# Substitutions in a minibinder against a DUF6916 domain-containing protein

Target, a DUF6916 domain-containing protein from the Rhizobium/Agrobacterium group: MTFDLSTLNASMFQANIGADFQLVDGSGAEISVRLIECRENPKGAMPGAGRIPFSLSLEAQSETPPSFHWGHVSLLHPDQPGVGPVYATRILNPASPDRALYQIVLS

Starting minibinder, 75 residues: MSKEEIFELIKRKGREAIKKEVKKYKNKKEIRKNRQFILSAAAEAATVGGIPSADENEKNREAFRDILLEEIKKL

Co-folded model of the target and the binder:
Amino acid sequence: MTFDLSTLNASMFQANIGADFQLVDGSGAEISVRLIECRENPKGAMPGAGRIPFSLSLEAQSETPPSFHWGHVSLLHPDQPGVGPVYATRILNPASPDRALYQIVLS
Amino acid sequence: MSKEEIFELIKRKGREAIKKEVKKYKNKKEIRKNRQFILSAAAEAATVGGIPSADENEKNREAFRDILLEEIKKL
Repeated sequence: MTFDLSTLNASMFQANIGADFQLVDGSGAEISVRLIECRENPKGAMPGAGRIPFSLSLEAQSETPPSFHWGHVSLLHPDQPGVGPVYATRILNPASPDRALYQIVLS
Repeated sequence: MSKEEIFELIKRKGREAIKKEVKKYKNKKEIRKNRQFILSAAAEAATVGGIPSADENEKNREAFRDILLEEIKKL
């Protein structure tokens, strides 16, 4: 494991709510997503972590839901270094049922 | 299965994965450093049908964090 995910924090993403990112899975398939929420969860903190846990909610921009449901992905943005691998999970999207919604949880 | 039974199954699968993953590291410091990958392995192993809500997914991830802390204390 060569990428240090502990350096990520919520403030790095909050200015980008509404921005488009790409999720890239292990096969190289790309899914265009929009960051719609970045939420801190301080109750999840581990001792010595030095970072408040947070989650990212990423909505697929395709009208046809991608086949990807869960797995490790890279999260890419054109103006920032890529983040990954991180574990993304499809979650329910009651506000837009026709669009896939993914959650990445940074513990 | 009831939602309670599904959650207990999720926790059991997560614990099995966490026990396996922590053995890959030399000490507690390395385990804590690599916690994100350990907890992601638990989430992957514990994936059972259905698409969860955001709250259910976060509850599962918090349970895996708690399990990891329990396993660290045993070392």

In the starting complex, binder helix 2 lies against target strand residue Y87 and the target's C-terminal residues V105 to S107. The following binder loop reaches target W70 and R90 to L92. Helix 3 runs past target R39 and N41 to the target loop spanning K43 to P47.

All structures and changes in binding described here are computational predictions, not laboratory measurements. Each variant is made from, and compared with, the current lead, initially the starting design.

## 1. Y25L

Y25L leaves the modelled interaction essentially unchanged. Neither tyrosine nor leucine makes a persistent target contact from this binder loop position, which probably explains why losing the ring matters little. Y25 is retained.

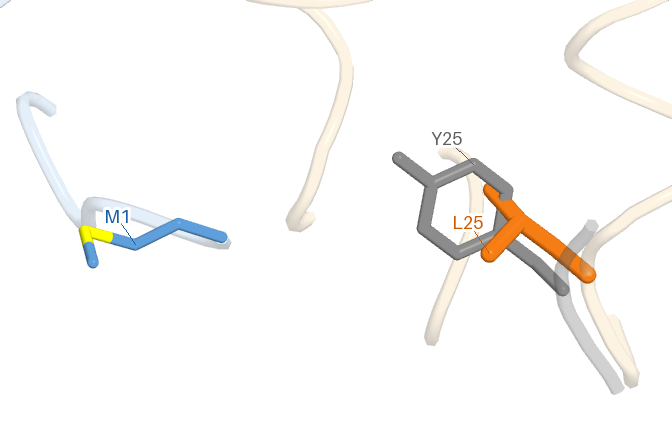
Y25L near target M1, with the old side chain in gray, the new one in orange and the target in blue. In every panel, a dashed line is a polar contact in that particular model; the description keeps to bonds found in a majority of the models.

## 2. S53N

With S53N, the modelled interaction gets much weaker, and the substitution is dropped. The binder's loop serine only grazes target I91 and L92, yet the asparagine variant cannot be placed reliably on the target. Such marginal contacts do not explain so large a loss.

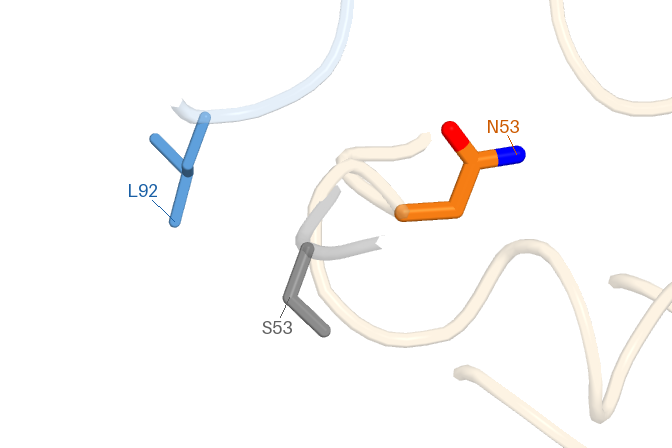
S53N near target L92, with the variant laid onto the earlier design's pose.

## 3. L68F+I72V

L68F+I72V makes no appreciable difference to predicted binding. On binder helix 3, F68 rests against target M46 as leucine does, while V72 gives up a faint contact with the same methionine. Binder R61 gains a hydrogen bond to the target V105 backbone. Either hydrophobic side chain seems adequate at position 68, and the pair is not kept.

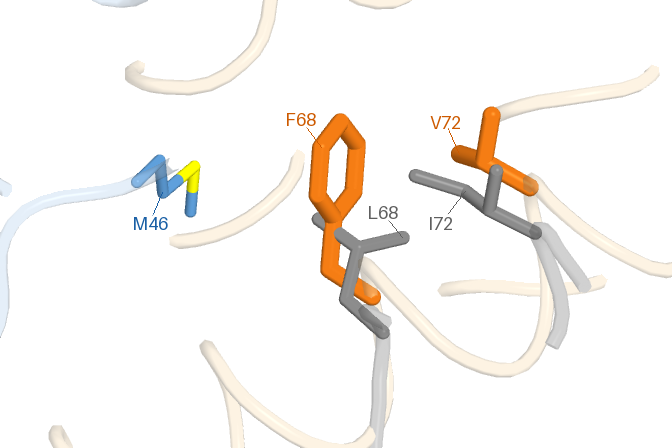
L68F+I72V with target M46.

## 4. N34A

The modelled interaction holds steady with N34A. Although this position belongs to binder helix 2, neither asparagine nor alanine consistently engages the target, so the amide appears dispensable. The current lead stays the same.

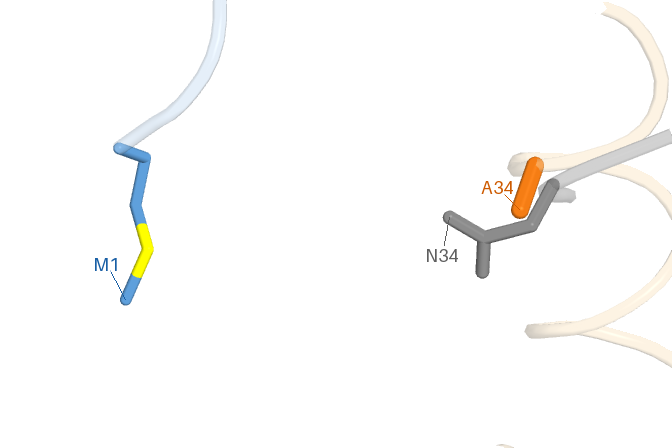
N34A with target M1.

## 5. E44Q

E44Q is neutral for the modelled interaction and is not adopted. Glutamate and glutamine both lie against target Y87 from binder helix 2, suggesting that this contact does not depend on a negative charge.

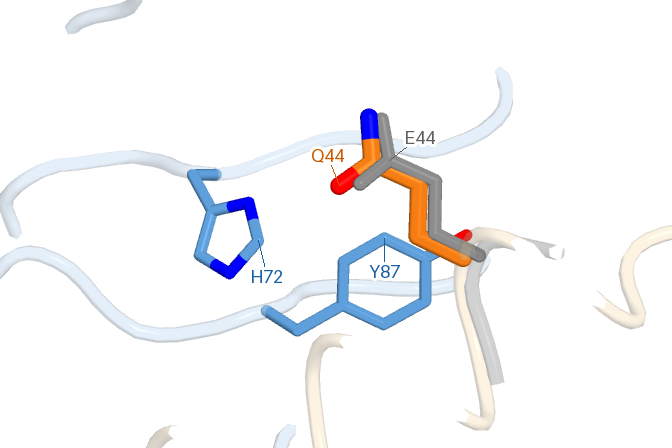
E44Q with target H72 and Y87.

## 6. Q36W

Q36W weakens the modelled interaction. On binder helix 2, glutamine fits against target L5 and L106 and hydrogen-bonds to the backbone of target V105 and S107. Tryptophan keeps the L5 contact and the S107 bond and reaches target S6 and R51, but loses the L106 contact and the V105 bond. An amide can both donate and accept hydrogen bonds, which may suit this backbone better than a bulky indole that only donates. Q36 stays.

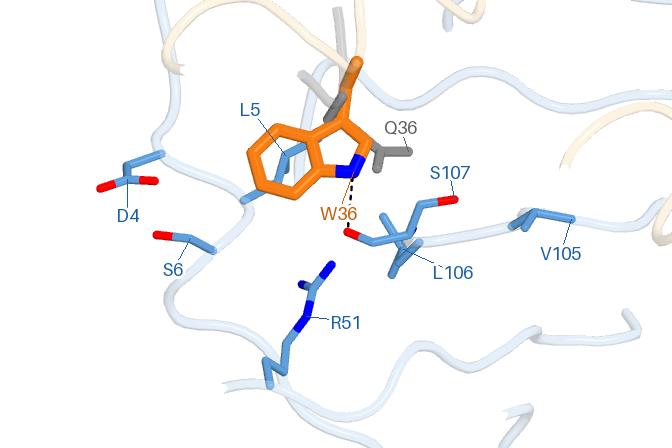
Q36W among target L5, S6, R51 and V105 to S107.

## 7. S53F

Predicted binding is about the same with S53F, which is not carried forward. The phenylalanine in the binder loop makes fuller contact with target L92, while binder N57 loses its contact with target I91, and the two changes may offset each other. Tolerance of this large ring argues against size alone as the problem with S53N.

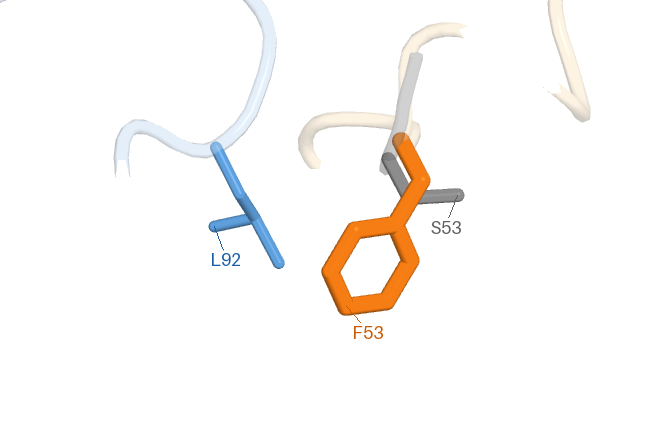
S53F beside target L92.

## 8. E44L+L68R

E44L+L68R makes the modelled interaction far weaker, leaving no dependable bound arrangement, and is discarded. In the current lead, binder E44 meets target Y87 and binder L68 meets target M46. A charged arginine may be poorly suited to the methionine, or leucine may be a poor replacement for the polar side chains accepted at position 44. The two effects cannot be separated.

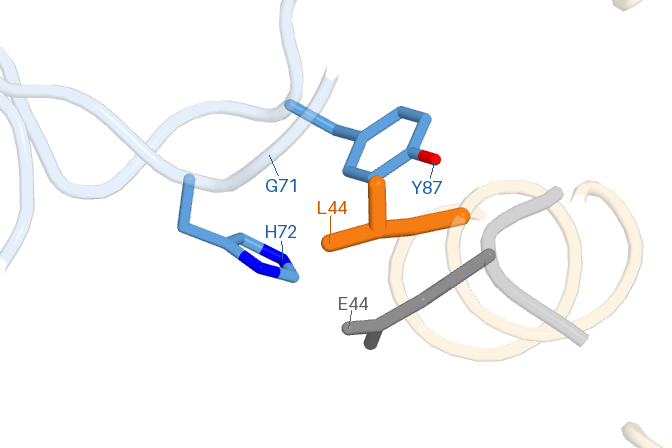
E44L near target G71, H72 and Y87, with the variant laid onto the earlier design's pose.

## 9. I51Y

With I51Y, the modelled interaction gets stronger. Tyrosine preserves this binder loop position's contacts with target R90, I91 and L92, extends to target H69, and hydrogen-bonds to both H69 and R90. A ring tipped with a hydroxyl plausibly suits this partly hydrophobic, partly polar patch better than isoleucine. Binder D55 also gains a salt bridge to target R39. This variant becomes the current lead.

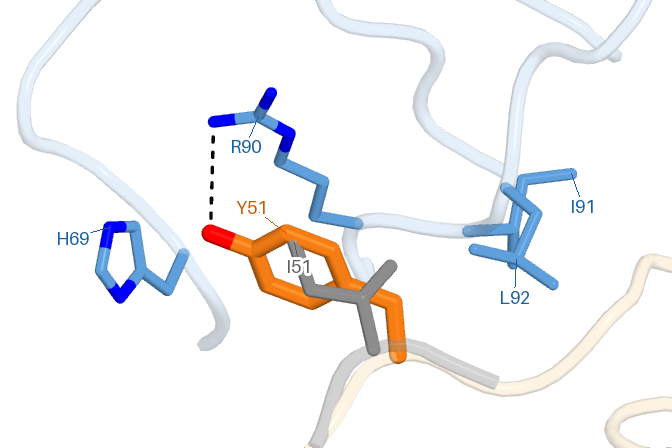
I51Y with target H69, R90, I91 and L92.

## 10. N57Q+R65K

N57Q+R65K strengthens the modelled interaction, and both helix 3 substitutions join I51Y in the current lead. Binder Q57 stays against target I91 but lacks the asparagine's hydrogen bond to target Q103. Binder K65 still lies along target G44 to M46, without the arginine's bonds to the backbone of target K43 to A45.

On helix 2, binder R32 now meets target M46, and binder Q36 meets target V86 and trades its backbone partner S107 for Y87. Binder A43 and E44 lose contact with target Y87. These mixed changes offer no clear explanation, and neither substitution can be credited alone.

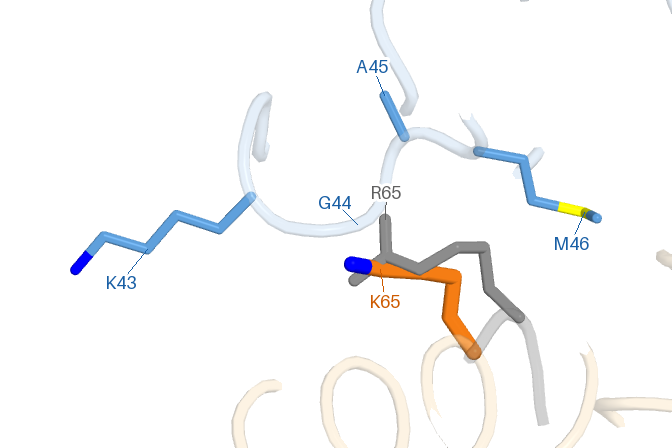
R65K alongside target K43, G44, A45 and M46.

## 11. P52I

The modelled interaction is weaker with P52I, so proline is retained. The main-chain hydrogen bond between this binder loop residue and target L92 survives. On helix 2, binder Q36, A43 and E44 largely revert to their earlier contacts, and binder R35 loses its packing against target S107. Proline may help by restraining the loop, though the local contacts do not establish this.

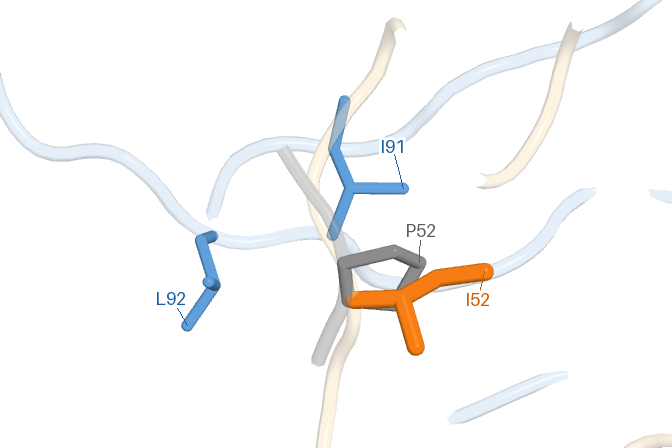
P52I beside target I91 and L92.

## 12. D55P+E62D

D55P+E62D lowers the predicted binding strength and is set aside. Early in binder helix 3, proline removes the salt bridge from D55 to target R39. The shorter binder D62 still hydrogen-bonds to target N41 but no longer reaches target K43. Lost charge pairing, lost reach or both could be responsible.

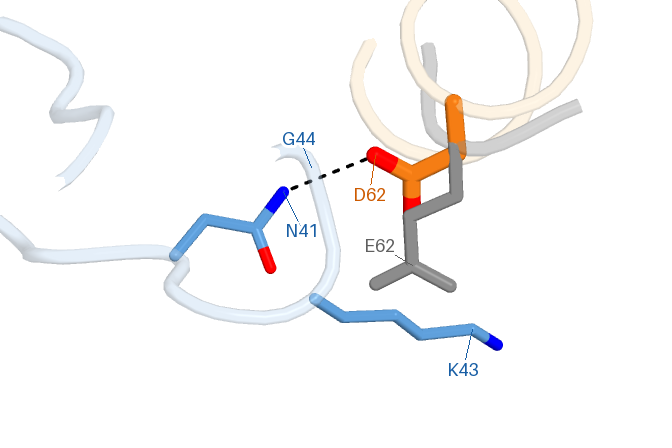
E62D with target N41, K43 and G44.

## 13. L69A

L69A sharply weakens the modelled interaction, and the binder no longer has a well-defined position on the target. Leucine on helix 3 contacts target M46 and P47, and alanine is probably too small to cover this hydrophobic patch. L69 is kept.

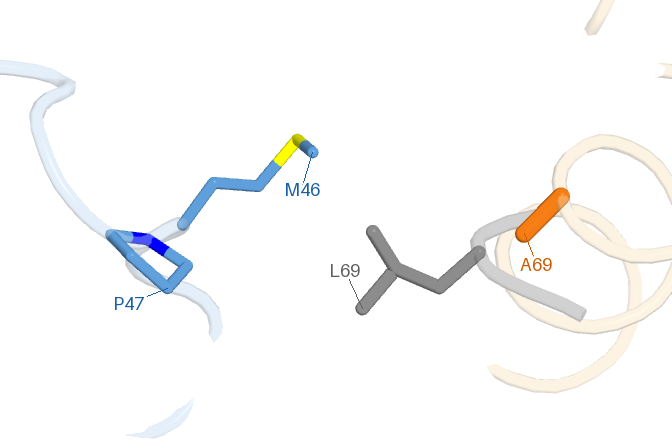
L69A with target M46 and P47.

## 14. L39V+L69F

With L39V+L69F, the modelled interaction is much weaker, and no reliable complex emerges. Binder L39, on helix 2, only brushes target S107, whereas binder L69 sits against target M46 and P47. Together with L69A, this suggests that the patch prefers leucine's size and shape, but L39V could also contribute, perhaps by disturbing the binder's fold. Neither substitution is kept.

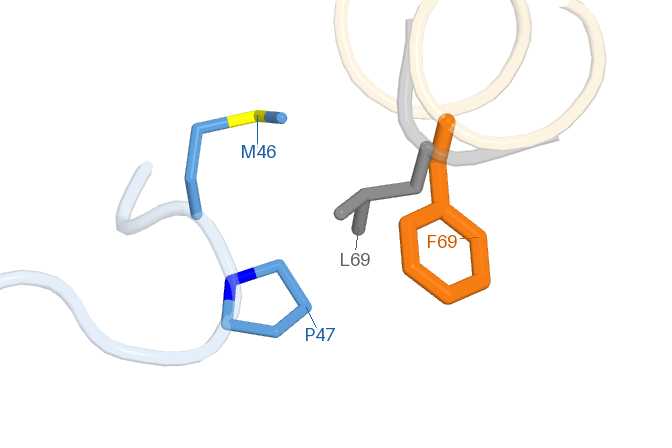
L69F with target M46 and P47.

## 15. I72T

I72T has little effect on the modelled interaction and is not adopted. Threonine loses the isoleucine's glancing contact with target M46, and binder R32 also disengages from that residue. As the earlier variant containing I72V suggests, this end of helix 3 appears peripheral.

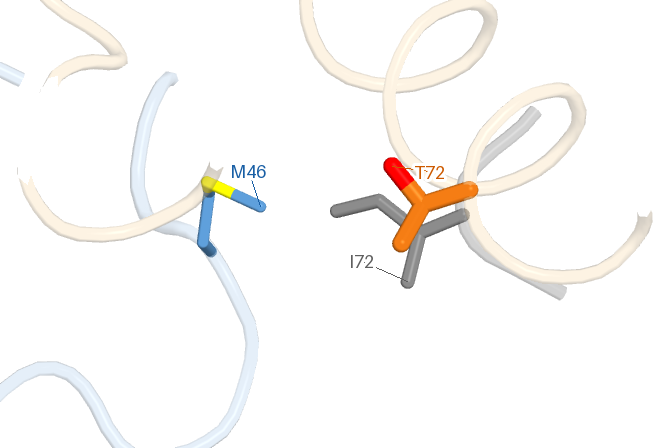
I72T near target M46.

## 16. R35N+E58M

R35N+E58M gives a weaker modelled interaction, leaving the current lead in place. On helix 2, binder N35 removes a positive charge close to target R51 while still touching target M46 and hydrogen-bonding to target S107. On helix 3, binder M58 contacts target N41, S55 and V105 but cannot replace the glutamate's salt bridge to target R39. Binder E62 also loses its hydrogen bond to target N41. The polar losses may outweigh any relief of repulsion, although neither substitution is tested alone.

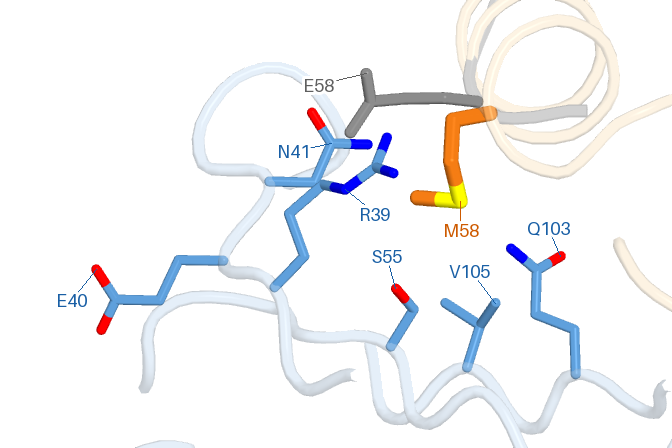
E58M among target R39, E40, N41, S55, Q103 and V105.

## 17. N34Q+F37I

The modelled interaction gets weaker with N34Q+F37I, and this helix 2 pair is dropped. Binder Q34 merely skims target T2. Binder F37 spans target M1, H72, P85, V86 and Y87, of which isoleucine retains only H72. Since position 34 tolerates alanine, loss of the broad aromatic surface is the likelier cause, but it is not isolated.

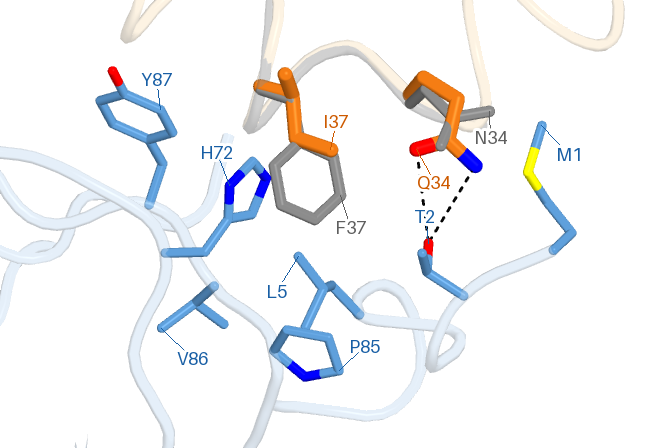
N34Q+F37I with target M1, T2, H72 and P85 to Y87.

## 18. S40D

S40D makes the modelled interaction stronger and is carried into the current lead. Like serine, aspartate on binder helix 2 lies against target Y87, but it adds a hydrogen bond to that residue's backbone, presumably by accepting from the amide NH. Binder Q36 leaves target Y87 and regains its bond to the target S107 backbone. Binder A43 and E44 return to target Y87, while binder F37 loses target H72. Engaging the backbone at both Y87 and S107 may account for the gain.

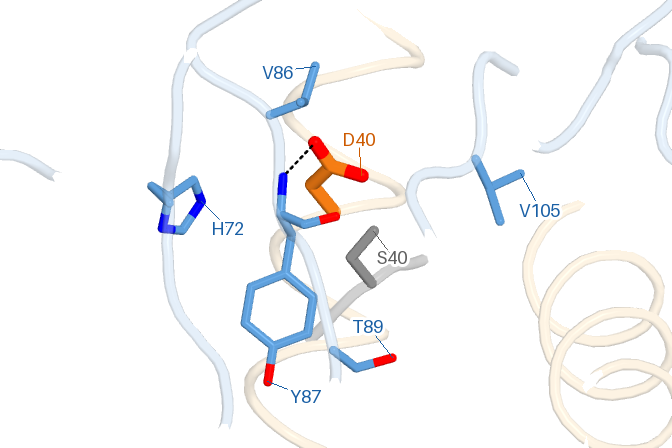
S40D with target H72, V86, Y87, T89 and V105.

## Final design and target preferences

The best design overall carries S40D+I51Y+N57Q+R65K. Its interface is confidently predicted, and its modelled interaction is far stronger than that of the starting design. In this complex, binder Q57 hydrogen-bonds to target T89 and binder K65 to the target K43 backbone, while binder Y51 keeps its bond to target R90 but not to H69.

Final sequence: MSKEEIFELIKRKGREAIKKEVKKYKNKKEIRKNRQFILDAAAEAATVGGYPSADEQEKNREAFKDILLEEIKKL

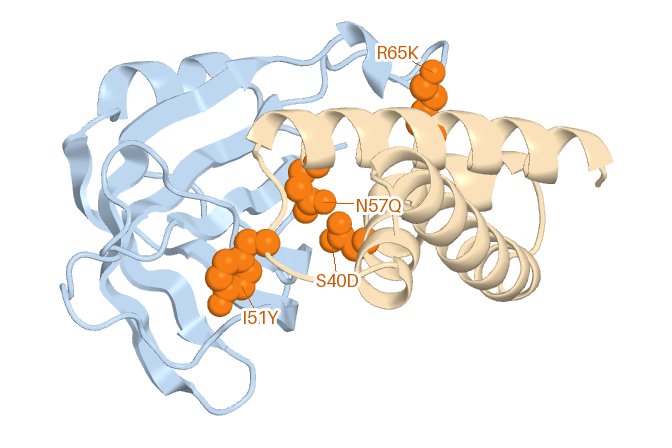
The final complex, with the target in pale blue, the binder in pale orange and the side chains of S40D+I51Y+N57Q+R65K as orange spheres.

On binder helix 2, the predictions favor polar side chains that bond to the target backbone, namely glutamine at 36 and aspartate at 40, probably with an aromatic residue at 37. In the loop, they favor tyrosine at 51 against target R90 to L92, followed by proline. On helix 3, they favor leucine at 69 against target M46 and P47. Paired substitutions more tentatively support a hydrophobic residue at 68, acidic residues at 55, 58 and 62 facing target R39, N41 and K43, and binder Q57 together with K65.

Binder positions 25, 34 and 72 appear to offer little leverage. The predictions argue against tryptophan at 36, isoleucine at 52, asparagine at 53 and alanine at 69. Less certainly, they also disfavor a charge at 68, phenylalanine at 69 and removal of the carboxylates that pair with target R39.